# A nanobody against a Paenibacillus JAB domain protein, side chain by side chain

The target is a JAB domain-containing protein from Paenibacillus: MPASHETRQEIWLCASCKKQISEHLTSGLPYETCGVLQGRADMDGLWIDNFIPIRNAAPDPLHHFSLHPEDWTKACLRGDSLIGLFHSHPHSPPLPSSEDLRQLPLFAGMLGVYLIGSPDGDDGEIELNGYRIRQGSDGGYTLQPAVIRHG

The starting binder is a nanobody (VHH): QVQLQESGGGLVQAGGSLRLSCTTSGFTGPIFLESWFRQAPGEEREFVGAIFPSADSTYYADSVKGRFTISRDNAKNTFYLQMNSLKTEDTAVYYCAAVDGSNYYRGGNRRELYWGQGTQVTVSS

A model of the two together, with the target as the first chain:
């Protein structure tokens, strides 16, 4: 199936997933929160149809995230449908930081989509940006901005 | 056919050490995740630790951190659980597990989960 990496890879996010992400981000403030994204890939894009919150195990969760090892391993061991990662920026825009890019190889080899969210206003609204995880010819990983479509 | 086989279990006194081995065979590509779990009688299977070979990273449950270490020997298709400072609470059947490195959205098949048969570890006081 090598041709599929050349097709358009739009990110499709279900409404219930967006709601769950918003609730998880908001309830975890002021700490960074994280989770994994389940779904599928086809010729039309990457479809996110489930969100699983993951405990943040970072020693300093105000400024960093680290996927709780048990939760992360269990998600990987499910062996199907795992397609992406989410984490929040409680105090900055939802853009990849240099730390986010440095950490990317820890999980990028099995994931296709990365969502970053930040609080937006006072009533539980969030700003959510989507990125496709790309591997270059040198084997390194990058995040390519993509439009999130809501379906 | 993919197979995982544990070995190295047995009876050991508290404070002692054991090394478990998990020999893998039949994988057609790189292994994404190798992990150890344990199950005591009447309890659910509990995460012990994991290694993600391509990221060269390891993770451990809090109850074993500092006492247990996971390592790999690629030449032998084997990964290990080194258990030191054993406690009676470590008594369980230990299972190895692995996930192949296939990636559906990059042209791979869906990832498959494989389990070993289990090996008994008994820690006596």
């Amino acid at each position: 199936m090598p041709a599929s990496h050349e097709t358009r890879q739009e990110i499709w996010l279900c409404a219930s997933c967006k709601k769950q992400i918003s609730e998880h981000l908001t309830s975890g403030l002021p700490y960074e929160t994280c989770g994994v994204l389940q779904g599928r890939a086809d010729m039309d894009g990457l479809w996110i149809d489930n969100f699983i919150p993951i405990r943040n195990a970072a020693p300093d969760p105000l400024h960093h995230f680290s996927l709780h090892p048990e939760d992360w391993t269990k998600a990987c061991l499910r062996g199907d449908s795992l397609i992406g990662l989410f984490h929040s920026h409680p105090h900055s825009p939802p853009l990849p930081s240099s730390e986010d890019l440095r950490q990317l190889p820890l999980f990028a080899g099995m994931l296709g989509v990365y969502l970053i969210g930040s609080p937006d206003g006072d009533d539980g609204e969030i700003e959510l940006n989507g990125y496709r995880i790309r591997q270059g010819s040198d084997g390194g990983y990058t995040l390519q901005p993509a439009v999130i479509r809501h379906g | 056919q993919v197979q995982l086989q544990e070995s190295g279990g047995g009876l050991v006194q508290a404070g002692g050490s054991l090394r478990l081995s998990c020999t893998t065979s039949g994988f057609t590509g790189p292994i994404f995740l190798e992990s150890w779990f344990r199950q005591a009688p009447g309890e659910e299977r509990e995460f012990v630790g994991a290694i993600f070979p391509s990221a060269d990273s390891t993770y451990y449950a809090d109850s074993v951190k500092g006492r247990f270490t996971i390592s790999r020997d690629n030449a032998k298709n084997t990964f290990y659980l080194q258990m030191n400072s054993l406690k009676t609470e470590d008594t369980a059947v230990y299972y190895c597990a692995a996930v192949d490195g296939s990636n559906y959205y990059r042209g791979g098949n869906r990832r498959e989960l494989y389990w070993g048969q289990g090996t008994q570890v008994t820690v006596s006081s």

Residues are numbered sequentially along each chain, not by an antibody scheme. All the structures and effects on binding described here come from computational prediction, not from experiments.

In the starting model, a helical stretch of the target carrying P69, E70, W72, T73, C76 and L77 lies against the binder's framework and its three binding loops, CDR1, CDR2 and CDR3. The loops also reach a second helical stretch, around target L106 and M110, and CDR3 extends to target strand residues A41 and I83 and loop residue D80.

Each design is compared with its parent, the best design so far. Substitutions carry forward only when a design ranks above its parent.

## CDR3 and the helix around target T73 and L77

Design 1 carries N103S, which seems to hurt predicted binding. Binder N103, in CDR3, has no steady contact with the target, yet with serine there the complex cannot be modelled confidently. The contacts do not explain this, although asparagine may help shape the loop. The starting design remains the parent.

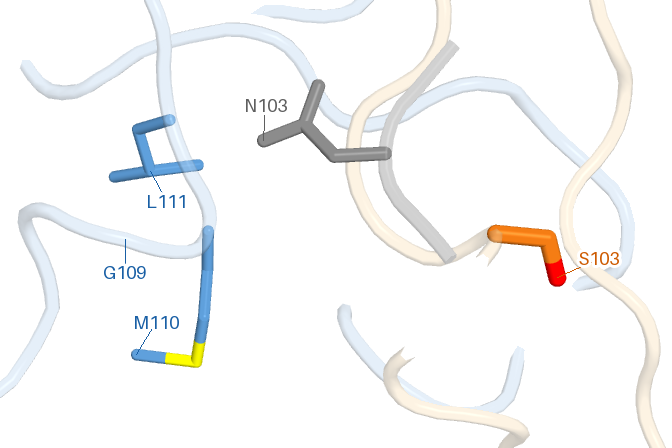
N103S is shown near target G109, M110 and L111, with the old side chain in gray, the new one in orange and target residues in blue. In every panel, a dashed line is a polar contact in that particular model; the description keeps to bonds found in a majority of the models.

If Y105M is introduced, as in design 2, binding is predicted to stay about the same. In CDR3, the parent's tyrosine rests against target L46, I83, L111 and G112, while methionine meets target A41, L46 and G112. This patch is largely nonpolar, so a flexible hydrophobic chain can plausibly stand in for the ring. The parent keeps Y105.

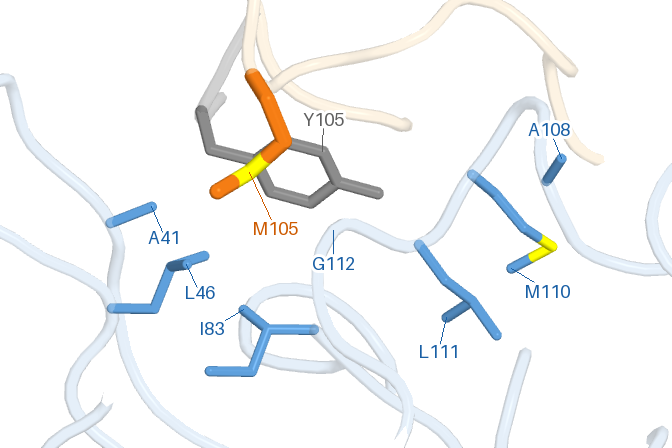
Y105M is shown among target A41, L46, I83, L111 and G112.

Design 3 combines A50Q and Y105W, and its modelled grip on the target loosens. In the parent, A50 of CDR2 sits against target T73, and Y105 occupies the nonpolar patch just described. The variant has no reliable placement, so its contacts are unknown. Glutamine could crowd the helix, or tryptophan could disturb CDR3, but the pairing leaves the cause open. Neither substitution is kept.

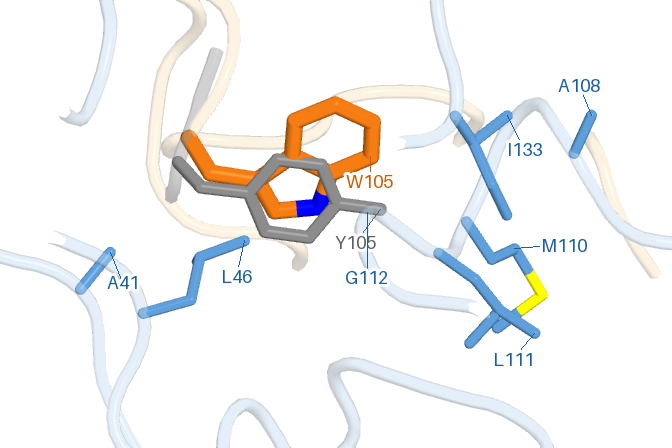
Y105W is shown with target A41, L46, M110, L111 and G112.

The predicted consequence of V99W, in design 4, is weakened binding. Binder V99, early in CDR3, touches target L77, and with tryptophan there the model settles on no trustworthy arrangement. Both side chains are hydrophobic, so size is the likelier problem: a space that suits valine may not admit a double ring. Valine stays.

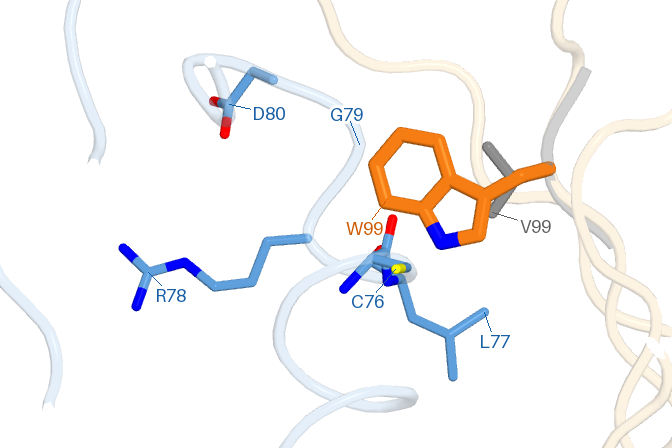
V99W is laid onto the earlier design's pose, beside target C76, L77, R78, G79 and D80.

## The loops around target L106 and G109

Design 5, the binder with F52I and G101A, is predicted to outbind the parent. In CDR2, F52 lies against target W72 and C76, whereas the smaller, branched isoleucine meets target L106. In CDR3, G101 has no lasting contact, and alanine just grazes target G109. Isoleucine may fit better between the two helical stretches, and alanine may restrain a flexible loop, but this comparison cannot divide the credit. Both carry forward in the new parent.

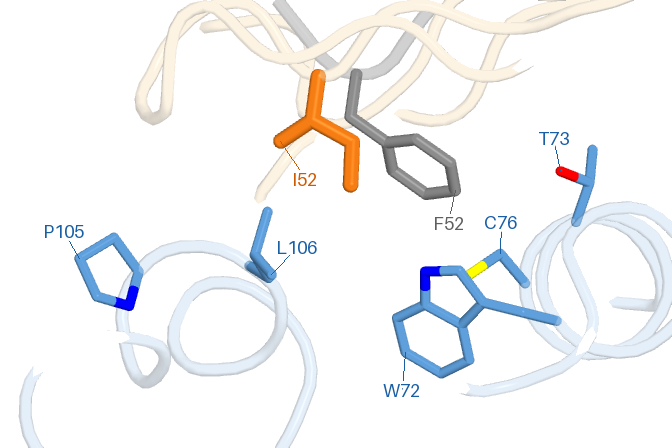
F52I is shown with target W72, T73, C76, P105 and L106.

In design 6, the D100E variant's predicted affinity increases greatly. The CDR3 side chain itself only brushes target M110, whether it is aspartate or glutamate. The new contacts appear next door: binder A101 settles against target G109, and binder S102 forms a backbone-to-backbone hydrogen bond with the same glycine.

Glutamate keeps the charge and adds a methylene group, which may let the loop lie closer to the target. Because glycine has no side chain, the main chain at target G109 is probably easy to approach. This design becomes the parent.

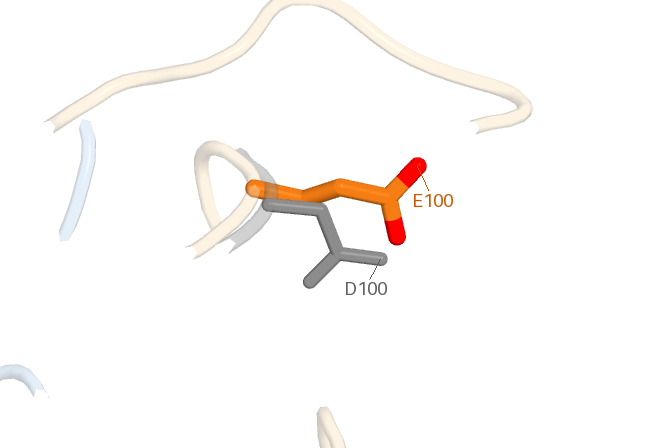
D100E is shown alone, as no target residue is close enough to be drawn.

Design 7 pairs A101R with R110Y, both in CDR3, and the combination seems to hurt predicted binding. Arginine at 101 retains the contact with target G109 and adds a hydrogen bond to target Y141. Tyrosine at 110 gives up the old arginine's light contact with target D80 and S81. Elsewhere, binder L33 and V99 gain target L77 and binder Y104 gains target L46, while binder Y105 loses target I83.

Removing a positive charge near target D80 may be costly, as may fitting a long side chain at binder position 101, and the two effects cannot be separated. Added contacts evidently do not guarantee a better design, and the parent stands.

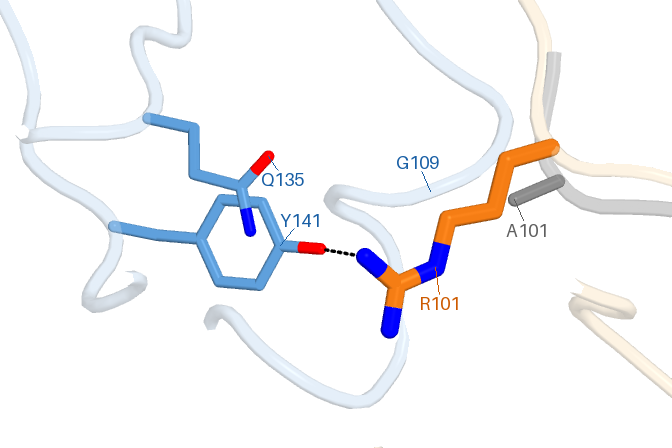
A101R is shown with target G109, Q135 and Y141.

If F32Y is introduced into CDR1, as in design 8, binding is expected to weaken. Binder F32 nestles among target W72, C76, L106, F107, G109 and M110, bridging both helical stretches. Tyrosine keeps these neighbours and adds hydrogen bonds to target W72 and the backbone of target L106. However, binder S54 loses its hydrogen bond to the backbone of target P105, and binder A55 loses contact with that proline. Making room for a hydroxyl in this hydrophobic pocket appears to displace CDR2. Phenylalanine is retained.

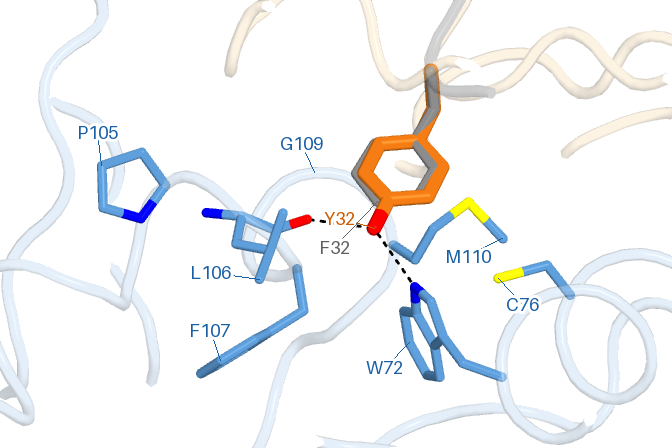
F32Y is shown among target W72, C76, P105, L106, F107 and M110.

## Along the helix from target P69 to L77

With Y59R, in design 9, the modelled grip neither tightens nor loosens. Both side chains at this CDR2 position lean on target P69, suggesting that the hydrocarbon stem of arginine can replace the ring. CDR3 also shifts: binder Y104 gains target L111 and a hydrogen bond to the backbone of target L82, binder R111 bonds to the backbone of target M110, and binder Y105 leaves target I83. These changes bring no net advantage, so Y59 stays.

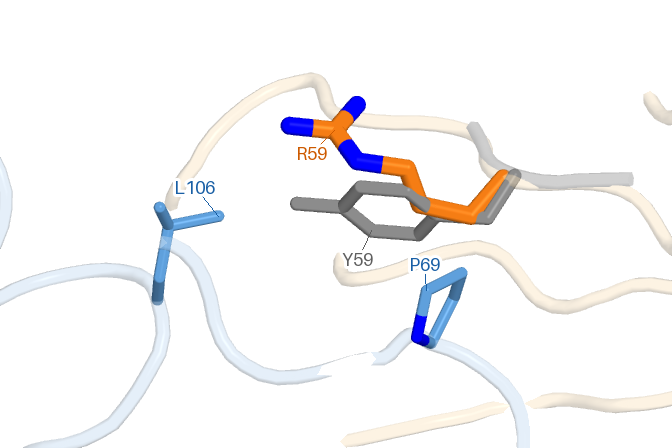
Y59R is shown with target P69 and L106.

The computed consequence of A97W, in design 10, is greatly weakened binding. At the base of CDR3, alanine fits against target L77. Tryptophan reaches both C76 and L77 of the target, but binder F32 loses target C76, binder F37 loses target K74, and the hydrogen bond from binder S54 to target P105 disappears. Such widespread losses suggest that the large ring wedges the surfaces apart. The parent keeps alanine.

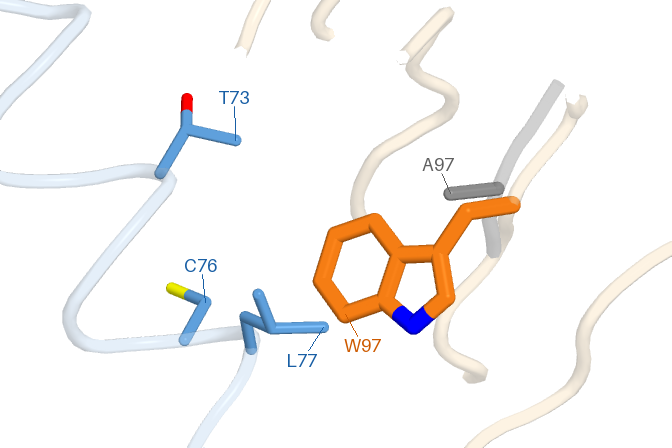
A97W is shown beside target T73, C76 and L77.

## CDR2 and CDR3 beside target P105 to G112

Design 11, the binder with A101S, matches the parent in predicted binding. Serine sits against target G109 just as alanine does, and its hydroxyl finds no hydrogen-bond partner on the target. Binder Y105 loses target I83 without evident cost. Either small side chain seems acceptable here, and alanine stays.

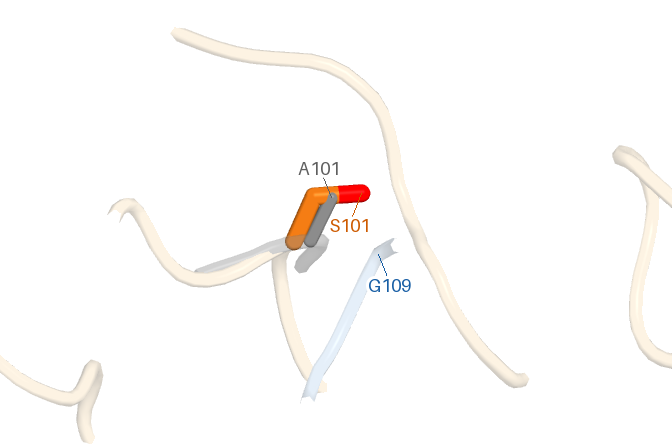
A101S is shown next to target G109.

In design 12, the I52F variant's computed affinity decreases. The parent's isoleucine only skims target W72, P105 and L106. Phenylalanine presses more firmly on target W72, and binder V99 gains target L77, but binder S54 and A55 both lose their hold on target P105.

This reversal isolates one substitution from design 5 and shows that I52 is favored in its own right, at least in the present parent. Its value may lie in leaving room for CDR2 to reach the target. Isoleucine is kept.

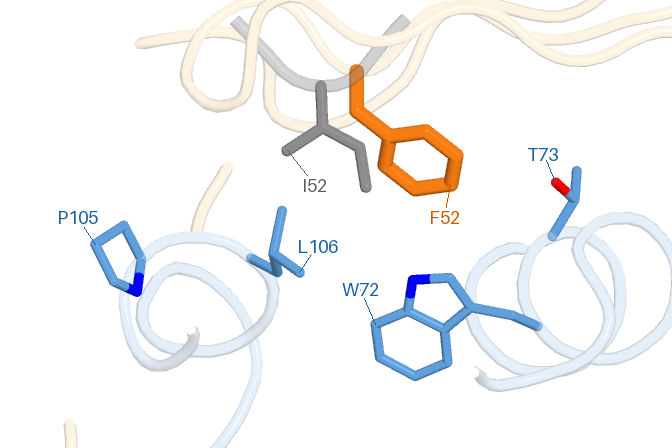
I52F is shown with target W72, T73, P105 and L106.

Design 13 brings together Y105W and G107P in CDR3, a pairing that seems not to matter for predicted binding. The parent's Y105 contacts target I83, M110, L111 and G112, whereas tryptophan finds no stable partner. Proline touches target D42 and M43, where glycine has no regular contact. A gain may offset a loss, or this part of the loop may simply be tolerant. Neither substitution carries forward.

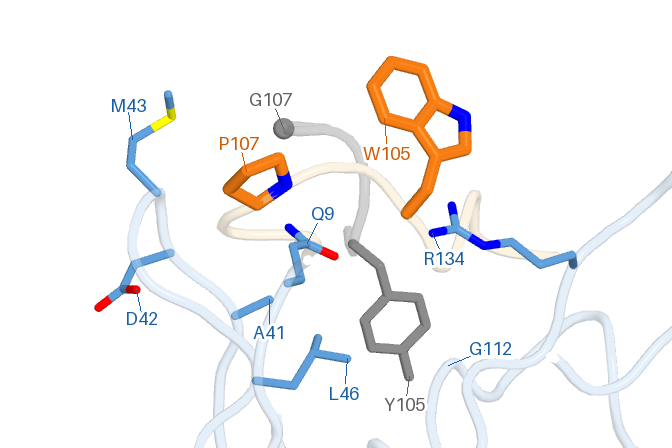
Y105W and G107P are shown with target A41, D42, M43, L46 and G112.

If A55T is introduced into CDR2, as in design 14, binding is predicted to weaken. Threonine touches target P105 and L106, as alanine does, but neighbouring binder S54 loses its hydrogen bond to the backbone of target P105. Threonine branches close to the main chain, and that bulk may hold the loop too far out for the bond to form. The parent is unchanged.

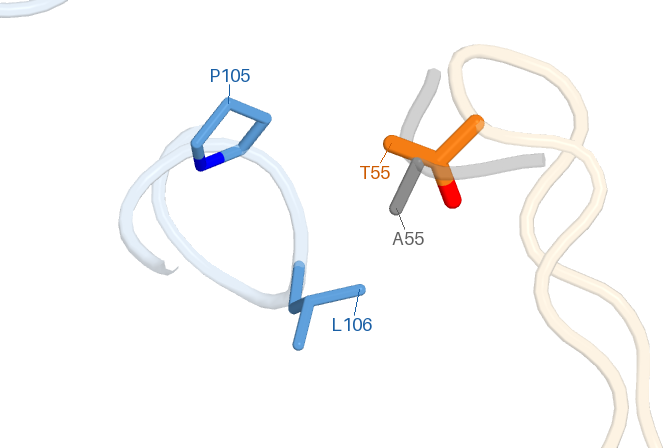
A55T is shown against target P105 and L106.

## The later part of CDR3

With L113A, in design 15, the predicted grip on the target tightens. Both leucine and alanine at this late CDR3 position contact target L77. With the smaller residue, binder L33 and V99 also close in on target L77, binder Y104 bonds to the backbone of target L82, and binder Y105 leaves target I83. Trimming one side chain may let the target's leucine sit more snugly among the others. This design becomes the parent.

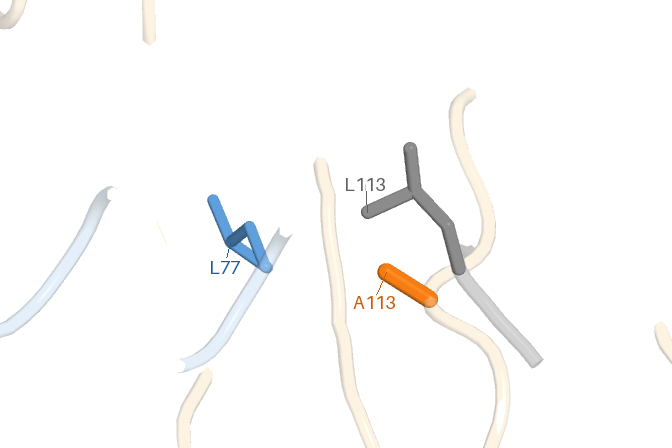
L113A is shown beside target L77.

The expected consequence of N103Q, in design 16, is preserved binding. In this parent, N103 shares a backbone-to-backbone hydrogen bond with target G109, while glutamine makes no persistent contact. Binder Y104 moves from target L82, I83 and M110 to target R40 and a hydrogen bond with the backbone of target A41, and binder Y105 gains target L111.

The loop appears to find an equally useful arrangement. Glutamine retains the amide that serine lacks in design 1, but the parents differ, so a preference for an amide is only a possibility. Asparagine stays.

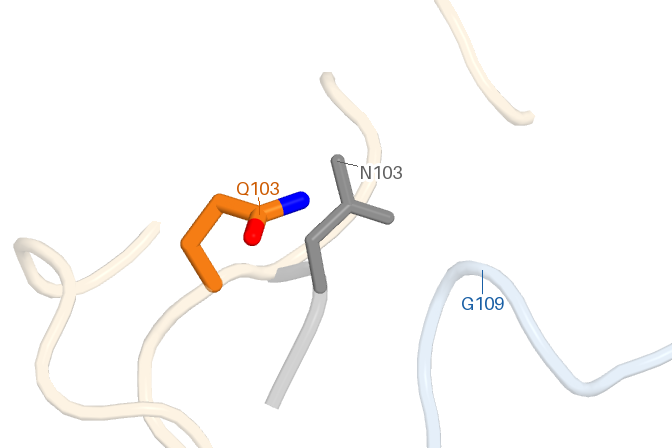
N103Q is shown near target G109.

Design 17, the binder with Y105F, is predicted to match the parent. Binder Y105 now lies against target strand residues I133, Q135 and Y141. Phenylalanine keeps those contacts and adds target R134, which suggests that the tyrosine hydroxyl contributes little. The substitution is not carried forward.

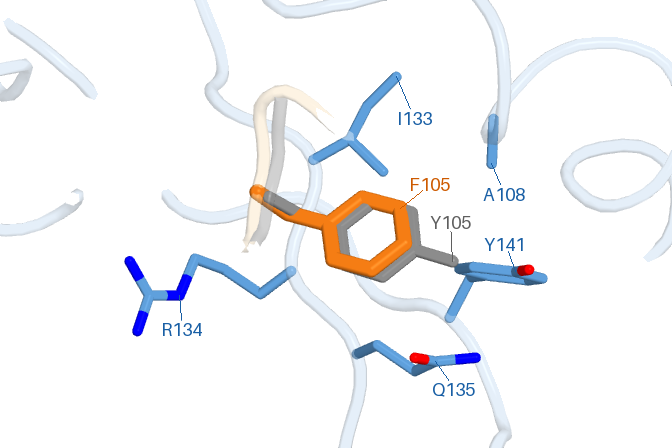
Y105F is shown with target I133, R134, Q135 and Y141.

Design 18 carries R106L and E112D, and its modelled affinity is maintained. Binder R106 only grazes target Q135, and leucine has no consistent contact. Binder position 112 lightly touches target G79 with either acidic side chain. Both positions seem peripheral, which would explain why they tolerate this joint change. The parent stands.

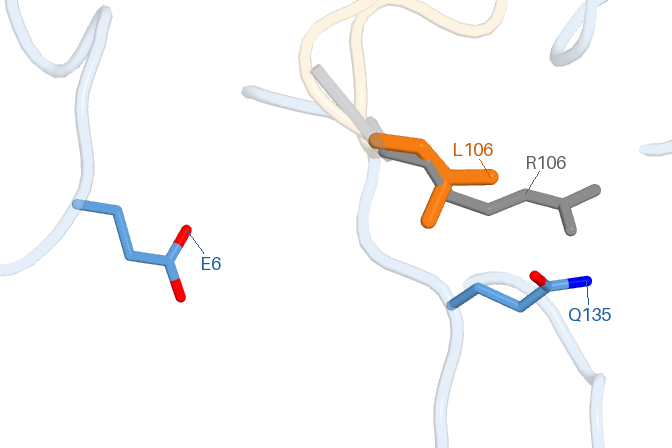
R106L is shown with target E6 and Q135.

## The whole interface

The best design overall is design 15, which carries F52I, D100E, G101A and L113A. It ranks far above the start in predicted binding, and its interface is modelled with confidence.

Its sequence is: QVQLQESGGGLVQAGGSLRLSCTTSGFTGPIFLESWFRQAPGEEREFVGAIIPSADSTYYADSVKGRFTISRDNAKNTFYLQMNSLKTEDTAVYYCAAVEASNYYRGGNRREAYWGQGTQVTVSS

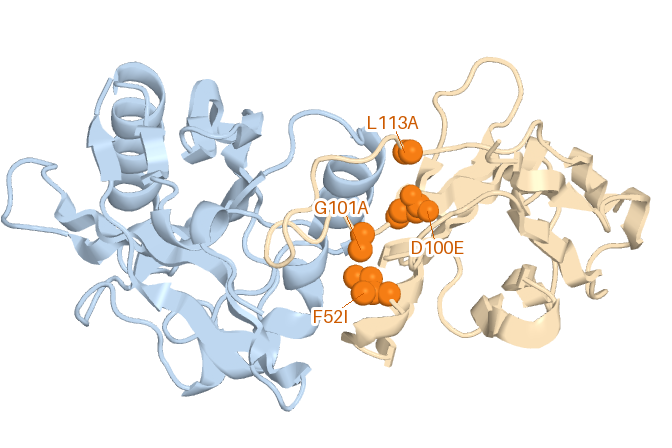
The whole final complex is shown with the target in pale blue, the binder in pale orange and the side chains that differ from the start as orange spheres.

The predictions favor a close-fitting hydrophobic surface around target T73, C76 and L77. Binder L33, F37, F47, A50, A97, V99, A113 and W115 supply it, so the framework shares the work with the loops. Compact side chains suit the space near target L77: alanine is preferred to leucine at binder position 113, and tryptophan is disfavored at 99 and strongly so at 97.

Between the target's helical stretches, the models favor phenylalanine over tyrosine at binder position 32, isoleucine over phenylalanine at 52, and alanine over threonine at 55. The hydrogen bond from binder S54 to the backbone of target P105 is a useful sign of fit, since every design seen to lose it ranks lower, even when it gains other contacts.

In CDR3, the predictions favor glutamate at 100 and accept alanine or serine at 101, with the binder's main chain at S102 bonded to target G109. Binder Y104 covers the patch around target I83 in the best design, though its contacts vary. Binder positions 59 and 105 tolerate some variety, as do 106 and 112 when changed together. What the predictions most consistently discourage is extra bulk in the core of the interface, where a new local contact can cost established ones nearby.